Binder design against a Mycetocola glyoxalase

An arginine with a second arginine right beside it marked the site on this target, a glyoxalase from Mycetocola. The pair sat in a loop just beyond a short, largely hydrophobic helix. The starting binder was a helical miniprotein of 94 residues.

Target sequence: MPHREDPVPDTPFGLGLQHVLLAMPRGGEDDARAFFGGLLGLTEIRKPTVLIARRGVWFRGDALEIHLGVEDPFRPARRARPGIMTRDLDLLSIRLREYGLPVEMDEFFPPYRRLISEDPFGNLLEFVTPRV

Starting binder sequence: GEYSLEELIDIYDEQMKDYYGEEPIDVDEDDRDSLRDVYIALYAHYKQLVDGMDEDEAAAEAEERIENLSKDEIIEKIREALEKLIEEIRRRRQ

Backbone model:
């Protein structure tokens, strides 16, 4: 059984994560923009033309794409959360706290460091960096 | 016709069923920009189905078709687009 750091064989279907959908409350687009665009620095991208009359905002970064879609009534997931790589966990921790969001540092994920936080809607987010 | 705009939107949205958390069409009948976006989305979907039209070309065509129309006239264009889409999607799924 490979260790977490070990390379794995290619899969037969070429699977890759194209995006993650997170729920938001109706009317949450500007709060999502402030957090995912402003704090996290992701780029808001245009939705396909056939979807422009629907609520929701999409964001893309280097190797990450997140779609915010309305769930009404809204409730954040209790456990489900994306694990997101970052190059600077310590700076991100500072910015999240300055934003007023909870940050829990976790040392029980070798060979990585990680923190658990939330977006403004209460969706859990996990940020991860290799130990070096 | 028999169906209100809201009812036509509901029928179309049920046919489309958002697979990944996309919500139904959100229209504000008092906001011309909202009506414009709804029409563009519907027109583009229809032209993609029947003509395979590029989405940017379809958006430009939709803009031209409503450029000088009042809000009430755009609502009628939306109703016409919905009726065509509902029928075409149903035909393709038979």
């Amino acid at each position: 059984m490979p260790h977490r750091e070990d390379p794995v064989p290619d899969t037969p279907f070429g699977l890759g994560l194209q995006h993650v959908l997170l729920a938001m409350p109706r009317g949450g687009e500007d709060d999502a923009r402030a957090f995912f665009g402003g704090l996290l620095g992701l780029t808001e991208i245009r939705k396909p033309t056939v979807l422009i009359a629907r609520r929701g905002v999409w964001f893309r970064g280097d190797a990450l794409e997140i779609h915010l879609g309305v769930e009404d009534p809204f409730r954040p997931a209790r456990r489900a959360r994306p694990g997101i790589m970052t190059r600077d966990l310590d700076l991100l921790s500072i910015r999240l706290r300055e934003y007023g969001l909870p940050v829990e540092m976790d040392e029980f994920f070798p060979p990585y460091r990680r923190l658990i936080s939330e977006d403004p809607f209460g969706n859990l987010l996990e940020f991860v960096t290799p130990r070096v | 016709g028999e169906y209100s705009l809201e009812e036509l939107i509901d029928i179309y949205d049920e046919q489309m069923k958002d697979y990944y958390g996309e919500e139904p069409i959100d229209v504000d009948e008092d906001d011309r920009d909202s009506l414009r976006d709804v029409y563009i989305a519907l027109y583009a979907h229809y032209k993609q189905l029947v003509d395979g039209m590029d989405e940017d070309e379809a958006a430009a065509e939709a803009e031209e078709r409503i450029e000088n129309l009042s809000k009430d006239e755009i609502i009628e264009k939306i109703r016409e687009a919905l009726e065509k889409l509902i029928e075409e999607i149903r035909r393709r799924r038979q």

In the starting model, binder D13 formed a salt bridge with target R54, and a binder loop carrying E23, I25 and D26 ran along target A53, R54 and R55. The binder's second helix covered target T49, V50 and I52, and its third reached T49 and R46. All structures and effects described here came from computation, not from experiment. Each design was built on the best one so far, called the reference, and compared with it. Edits always refer to binder residues.

1. E22A, A44I and A59N had a strongly negative predicted effect. Binder A44 had rested against target T49, A59 had only grazed it, and E22 had no stable partner. The edited binder could not be placed on the target with confidence, so no new contacts were available to show which edit was responsible. The starting design remained the reference.

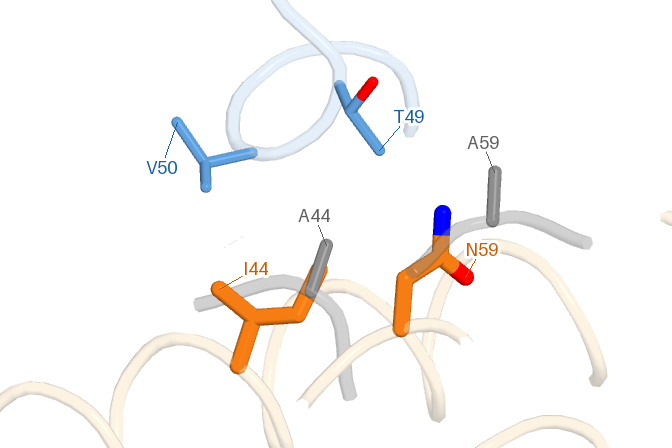
A44I and A59N near target T49 and V50, with old side chains in gray, new ones in orange and target residues in blue. Only one of the repeated predictions is pictured each time, with dashes for its possible hydrogen bonds; the description keeps to bonds found in a majority of the models.

2. For D26E and A44V, the predicted effect was positive. Like the aspartate, binder E26 paired with target R55 and made a backbone hydrogen bond with A53, but the longer side chain also formed a salt bridge with target R26. V44 kept the contact with target T49, while binder E23 lost its hold on R55. The added charge pairing was a plausible source of the gain, although neither edit was tested alone. Both were carried forward.

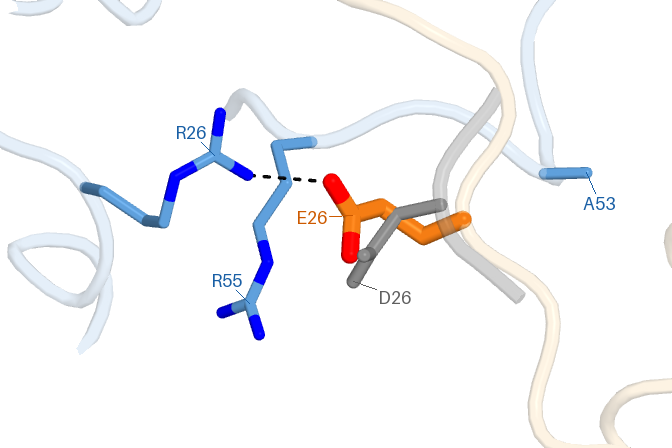
D26E with target R26, A53 and R55.

3. D13N with E23N gave a large negative predicted effect. Binder D13 had paired with target R54, and E23 had hydrogen-bonded to R54 and V70 while lying against G69 and V70. With both acids replaced by neutral amides, no reliable binding mode emerged. Removing negative charge beside an arginine-rich loop may have been the cause, but this design could not separate the two positions. The reference stayed.

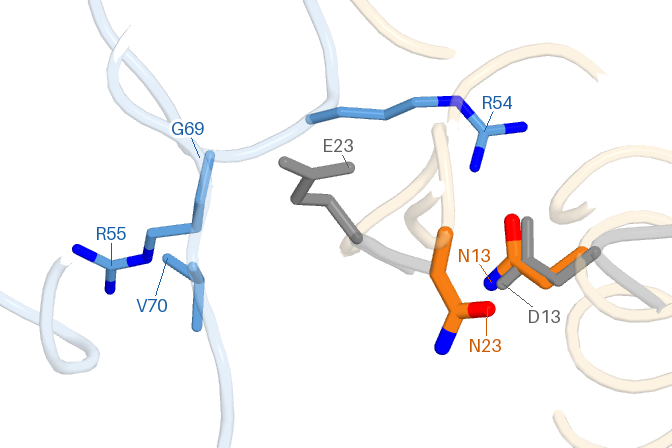
E23N and D13N, laid onto the reference pose, with target R54, R55, G69 and V70.

4. The predicted effect of E26R and D37E was strongly negative. Arginine at binder position 26 gave up the salt bridges to target R26 and R55 and the backbone bond to A53, and it brought a positive charge close to target R26. E37 lay against target I52 as the aspartate had. Binder E23 also lost its bond to the V70 backbone. The charge reversal was the likelier culprit, and both edits were dropped.

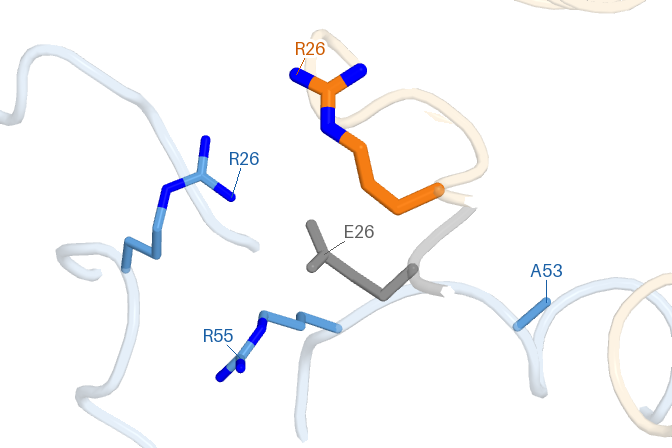
E26R with target R26, A53 and R55.

5. I25L and E26A were negative in predicted effect. Binder L25 touched target A53 as well as R54, and A26 kept the backbone bond to A53, which needs no particular side chain. Alanine could not, however, pair with target R26 or R55. Binder E23 gained contact with R55 but lost its bond to V70. The extra packing apparently did not make up for the missing carboxylate, and the reference was kept.

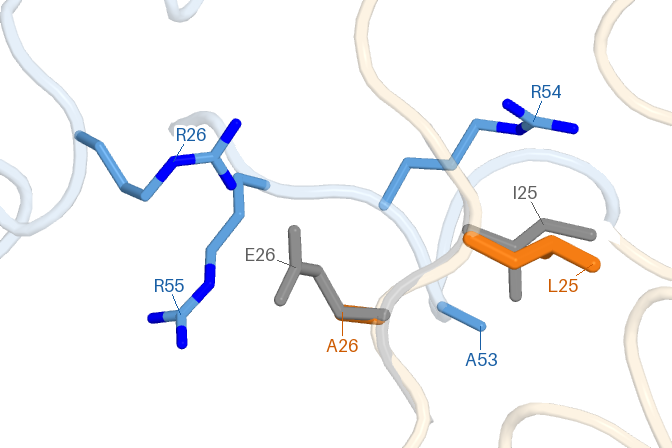
E26A and I25L with target R26, A53, R54 and R55.

6. D37Y and H45F also had a negative predicted effect. Binder Y37 lay on target I52 and F45 on V50, the same partners as before, while binder Y20 lost contact with V50. Aromatic rings can suit hydrophobic surfaces, but these found no new partners, and the contacts explained little more. Neither edit was retained.

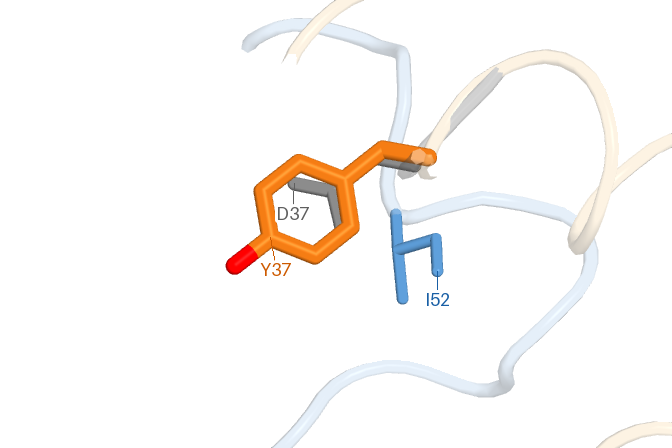
D37Y beside target I52.

7. With D37N, I40L and A59V, the predicted effect was positive. Binder N37 stayed on target I52, now without a charge next to that nonpolar side chain. V59 packed against target T49, which alanine had only brushed, whereas L40 sat more loosely on I52 than isoleucine had. Better cover of T49 or the neutral residue at I52 could each have helped. All three edits entered the reference.

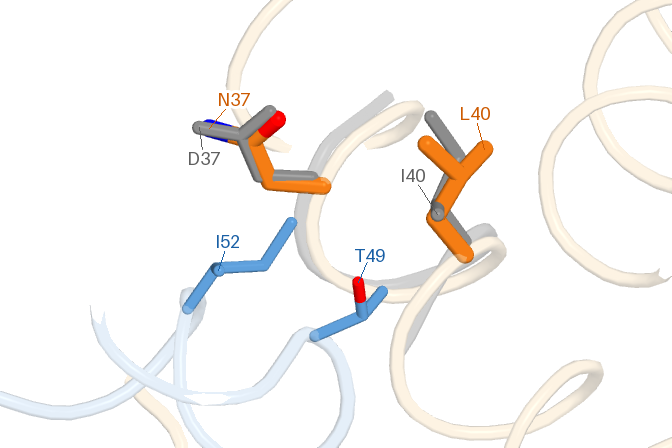
D37N and I40L with target T49 and I52.

8. E26R combined with A41L produced a strongly negative predicted effect. Binder E26 had paired with target R26 and R55, and A41 had packed on V50. No trustworthy placement was found for the edited binder. E26R had also appeared in design 4, which still docked, so leucine may have added a problem by crowding a space suited to alanine. The reference was unchanged.

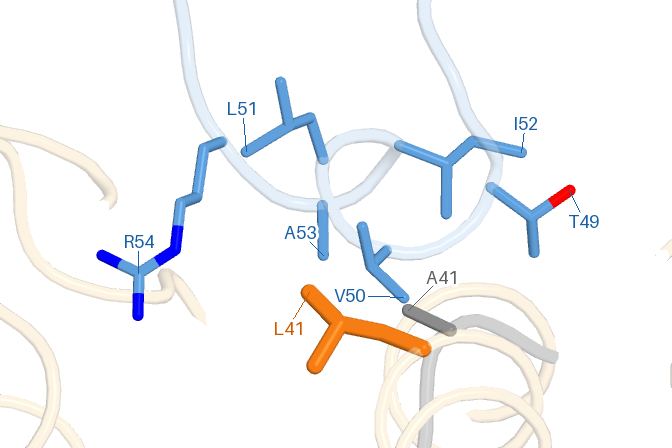
A41L with target residues T49 through R54.

9. E26L, V44L and H45L had a large negative predicted effect. Binder L26 still lay along target R55 and kept the backbone bond to A53, but it could form no salt bridge. L44 reached target V50 in addition to T49, and L45, like the histidine, only skimmed V50. In the binder loop, E23 gained R55 but lost G69 and its bond to V70, and I25 left R54. Nonpolar contact seemed a poor substitute for charge pairing, and the edits were discarded.

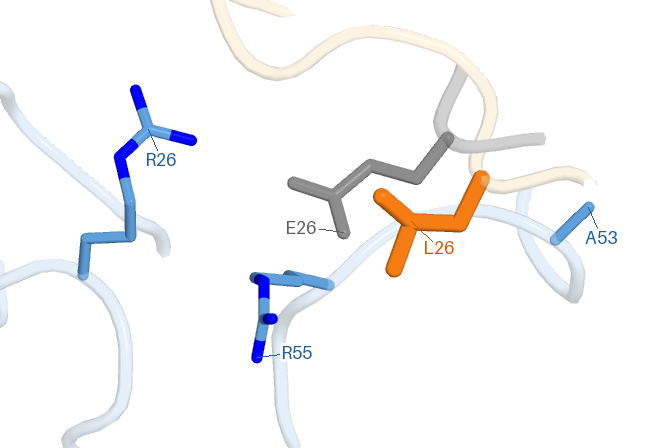
E26L with target R26, A53 and R55.

10. D18P and E23N gave a positive predicted effect. Binder position 18 had no lasting target contact before or after. N23 kept its backbone bond to target R54, exchanged the hydrogen bond to the V70 backbone for one to the R55 backbone, and packed on R55 and V70. The backbone of binder E22 gained a bond to target R26, while Y20 left V50. The shorter amide may have seated the loop better, though the proline could have contributed indirectly. Both edits were kept. Since E23N was compatible with a gain here, D13N became the main suspect in design 3.

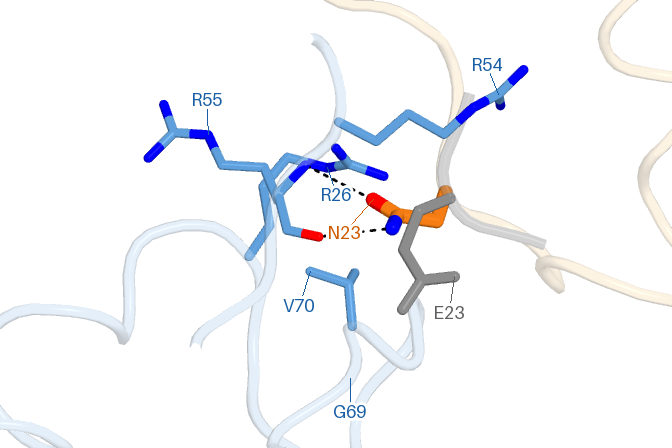
E23N with target R26, R54, R55, G69 and V70.

11. For E22L, E55N and V59L, the predicted effect was strongly negative. Binder E55 had packed on target T49 and hydrogen-bonded to both its side chain and its backbone, and the shorter N55 kept only the side-chain bond. L59 made only glancing contact with T49. L22 lost the backbone bond to target R26, and N23 came off V70, although L40 regained I52. The looser hold on T49 offered one explanation, and the reference stood.

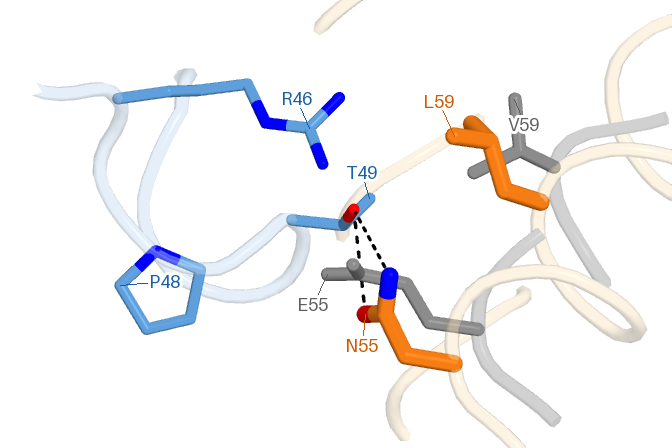
E55N and V59L with target R46, P48 and T49.

12. E22T, N68D and E83V were about neutral in predicted effect. Binder T22 bonded to the backbone of target D72 in place of the earlier bond to R26, and N23 lost its packing on R55. Positions 68 and 83 stayed clear of the target. Trading one hydrogen bond for another may have roughly balanced out. The edits were not adopted.

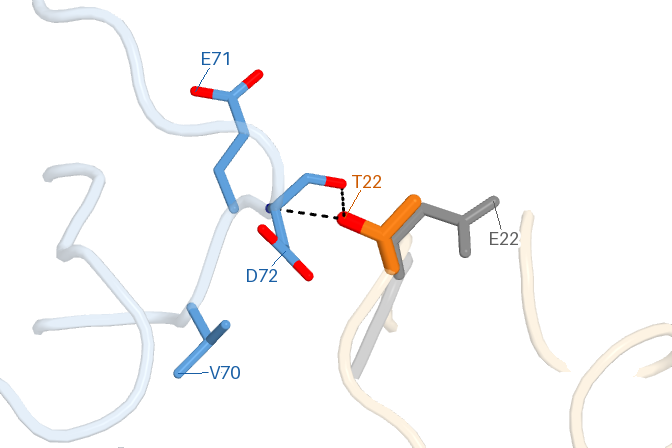
E22T with target V70, E71 and D72.

13. Y12Q and E55Y had a strongly negative predicted effect. Binder Q12 gained a hydrogen bond to target R54, which the tyrosine had scarcely reached. Y55 packed on target P48 and T49 and bonded to the T49 backbone, but lost the bond to its side chain. As in design 11, replacing the glutamate left T49 incompletely bonded, which may have outweighed the new contacts, though Y12Q could also have cost something. The reference was retained.

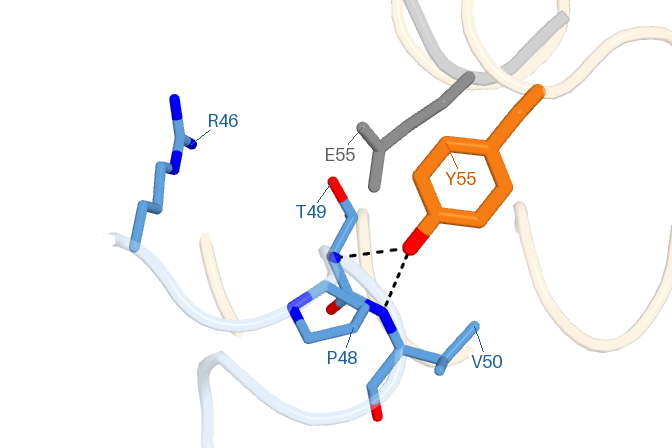
E55Y with target R46, P48, T49 and V50.

14. The predicted effect of D13F and H45I was large and negative. Binder F13 made no stable target contact, so the salt bridge to target R54 was gone, while I45 packed on V50 as histidine had. Together with design 3, this pointed to the aspartate as important, although a cost from H45I could not be excluded. Both edits were dropped.

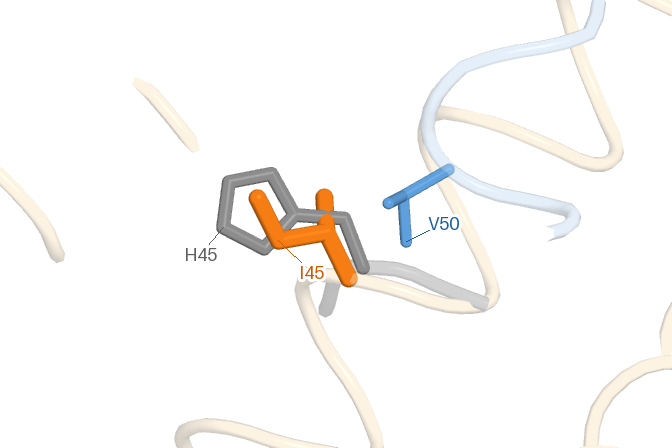
H45I beside target V50.

15. E22V, E26N and V44T had a negative predicted effect. Binder N26 kept only the backbone bond to target A53, and V22 lost the bond to target R26. T44 covered T49 and V50 as the similarly shaped valine had. Binder N23 and I25 also slipped off target R55 and R54, respectively. A polar but uncharged residue 26 appeared insufficient, and the reference stayed.

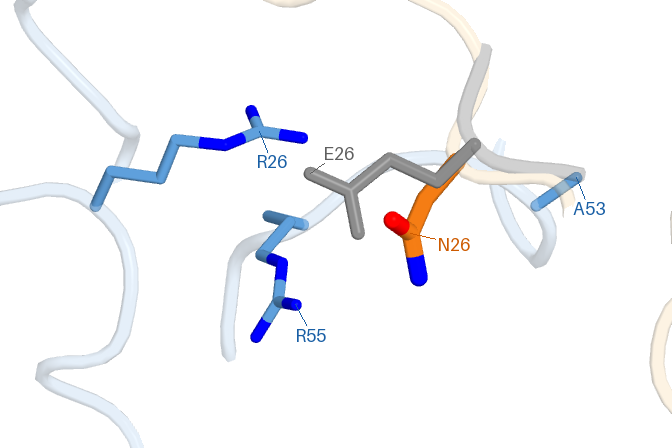
E26N with target R26, A53 and R55.

16. Y20I and L40N left the predicted result essentially unchanged. Binder I20 kept contact with target R54 but lost L51, and binder M16 came into contact with R54. N40 only brushed target T49, much like the leucine. Both positions seemed tolerant of these changes, which were not carried forward.

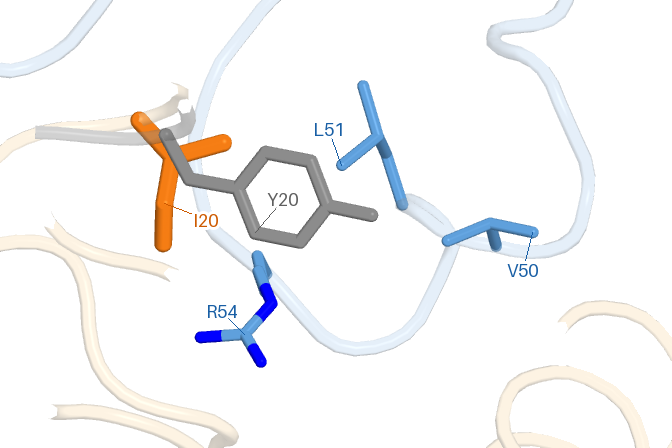
Y20I with target V50, L51 and R54.

Design 10 was the best overall, with a confidently modelled interface and a large positive predicted effect relative to the start. It carried D18P, E23N, D26E, D37N, I40L, A44V and A59V.

Final binder sequence: GEYSLEELIDIYDEQMKPYYGENPIEVDEDDRDSLRNVYLALYVHYKQLVDGMDEDEAVAEAEERIENLSKDEIIEKIREALEKLIEEIRRRRQ

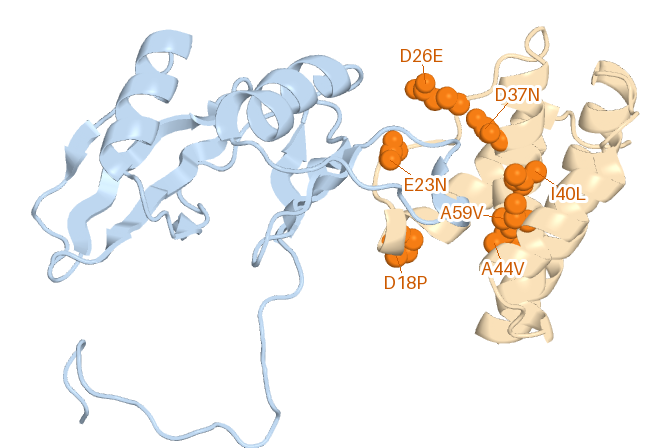
The final complex, with the target in pale blue, the binder in pale orange and side chains that differ from the start as orange spheres.

The predictions favored a binder that met the target's arginines with well-placed acids: aspartate at binder position 13 for target R54, and glutamate at 26 to span target R26 and R55. Every design that removed either acid fared worse, so neutral or positive residues there were best avoided. Between them, N23 and I25 fitted the binder loop against target R54, R55 and V70.

Along the target helix, the models favored glutamate at binder position 55 to hydrogen-bond with T49, and compact side chains for packing: V44 and V59 on T49, A41 and H45 on V50, V38 on A53 and N37 on I52. Designs with bulkier residues at 37, 41, 44 or 59, or with H45 replaced, all scored lower. Because edits always came in groups, these preferences remained inferences, with the acids at 13, 26 and 55 the best supported.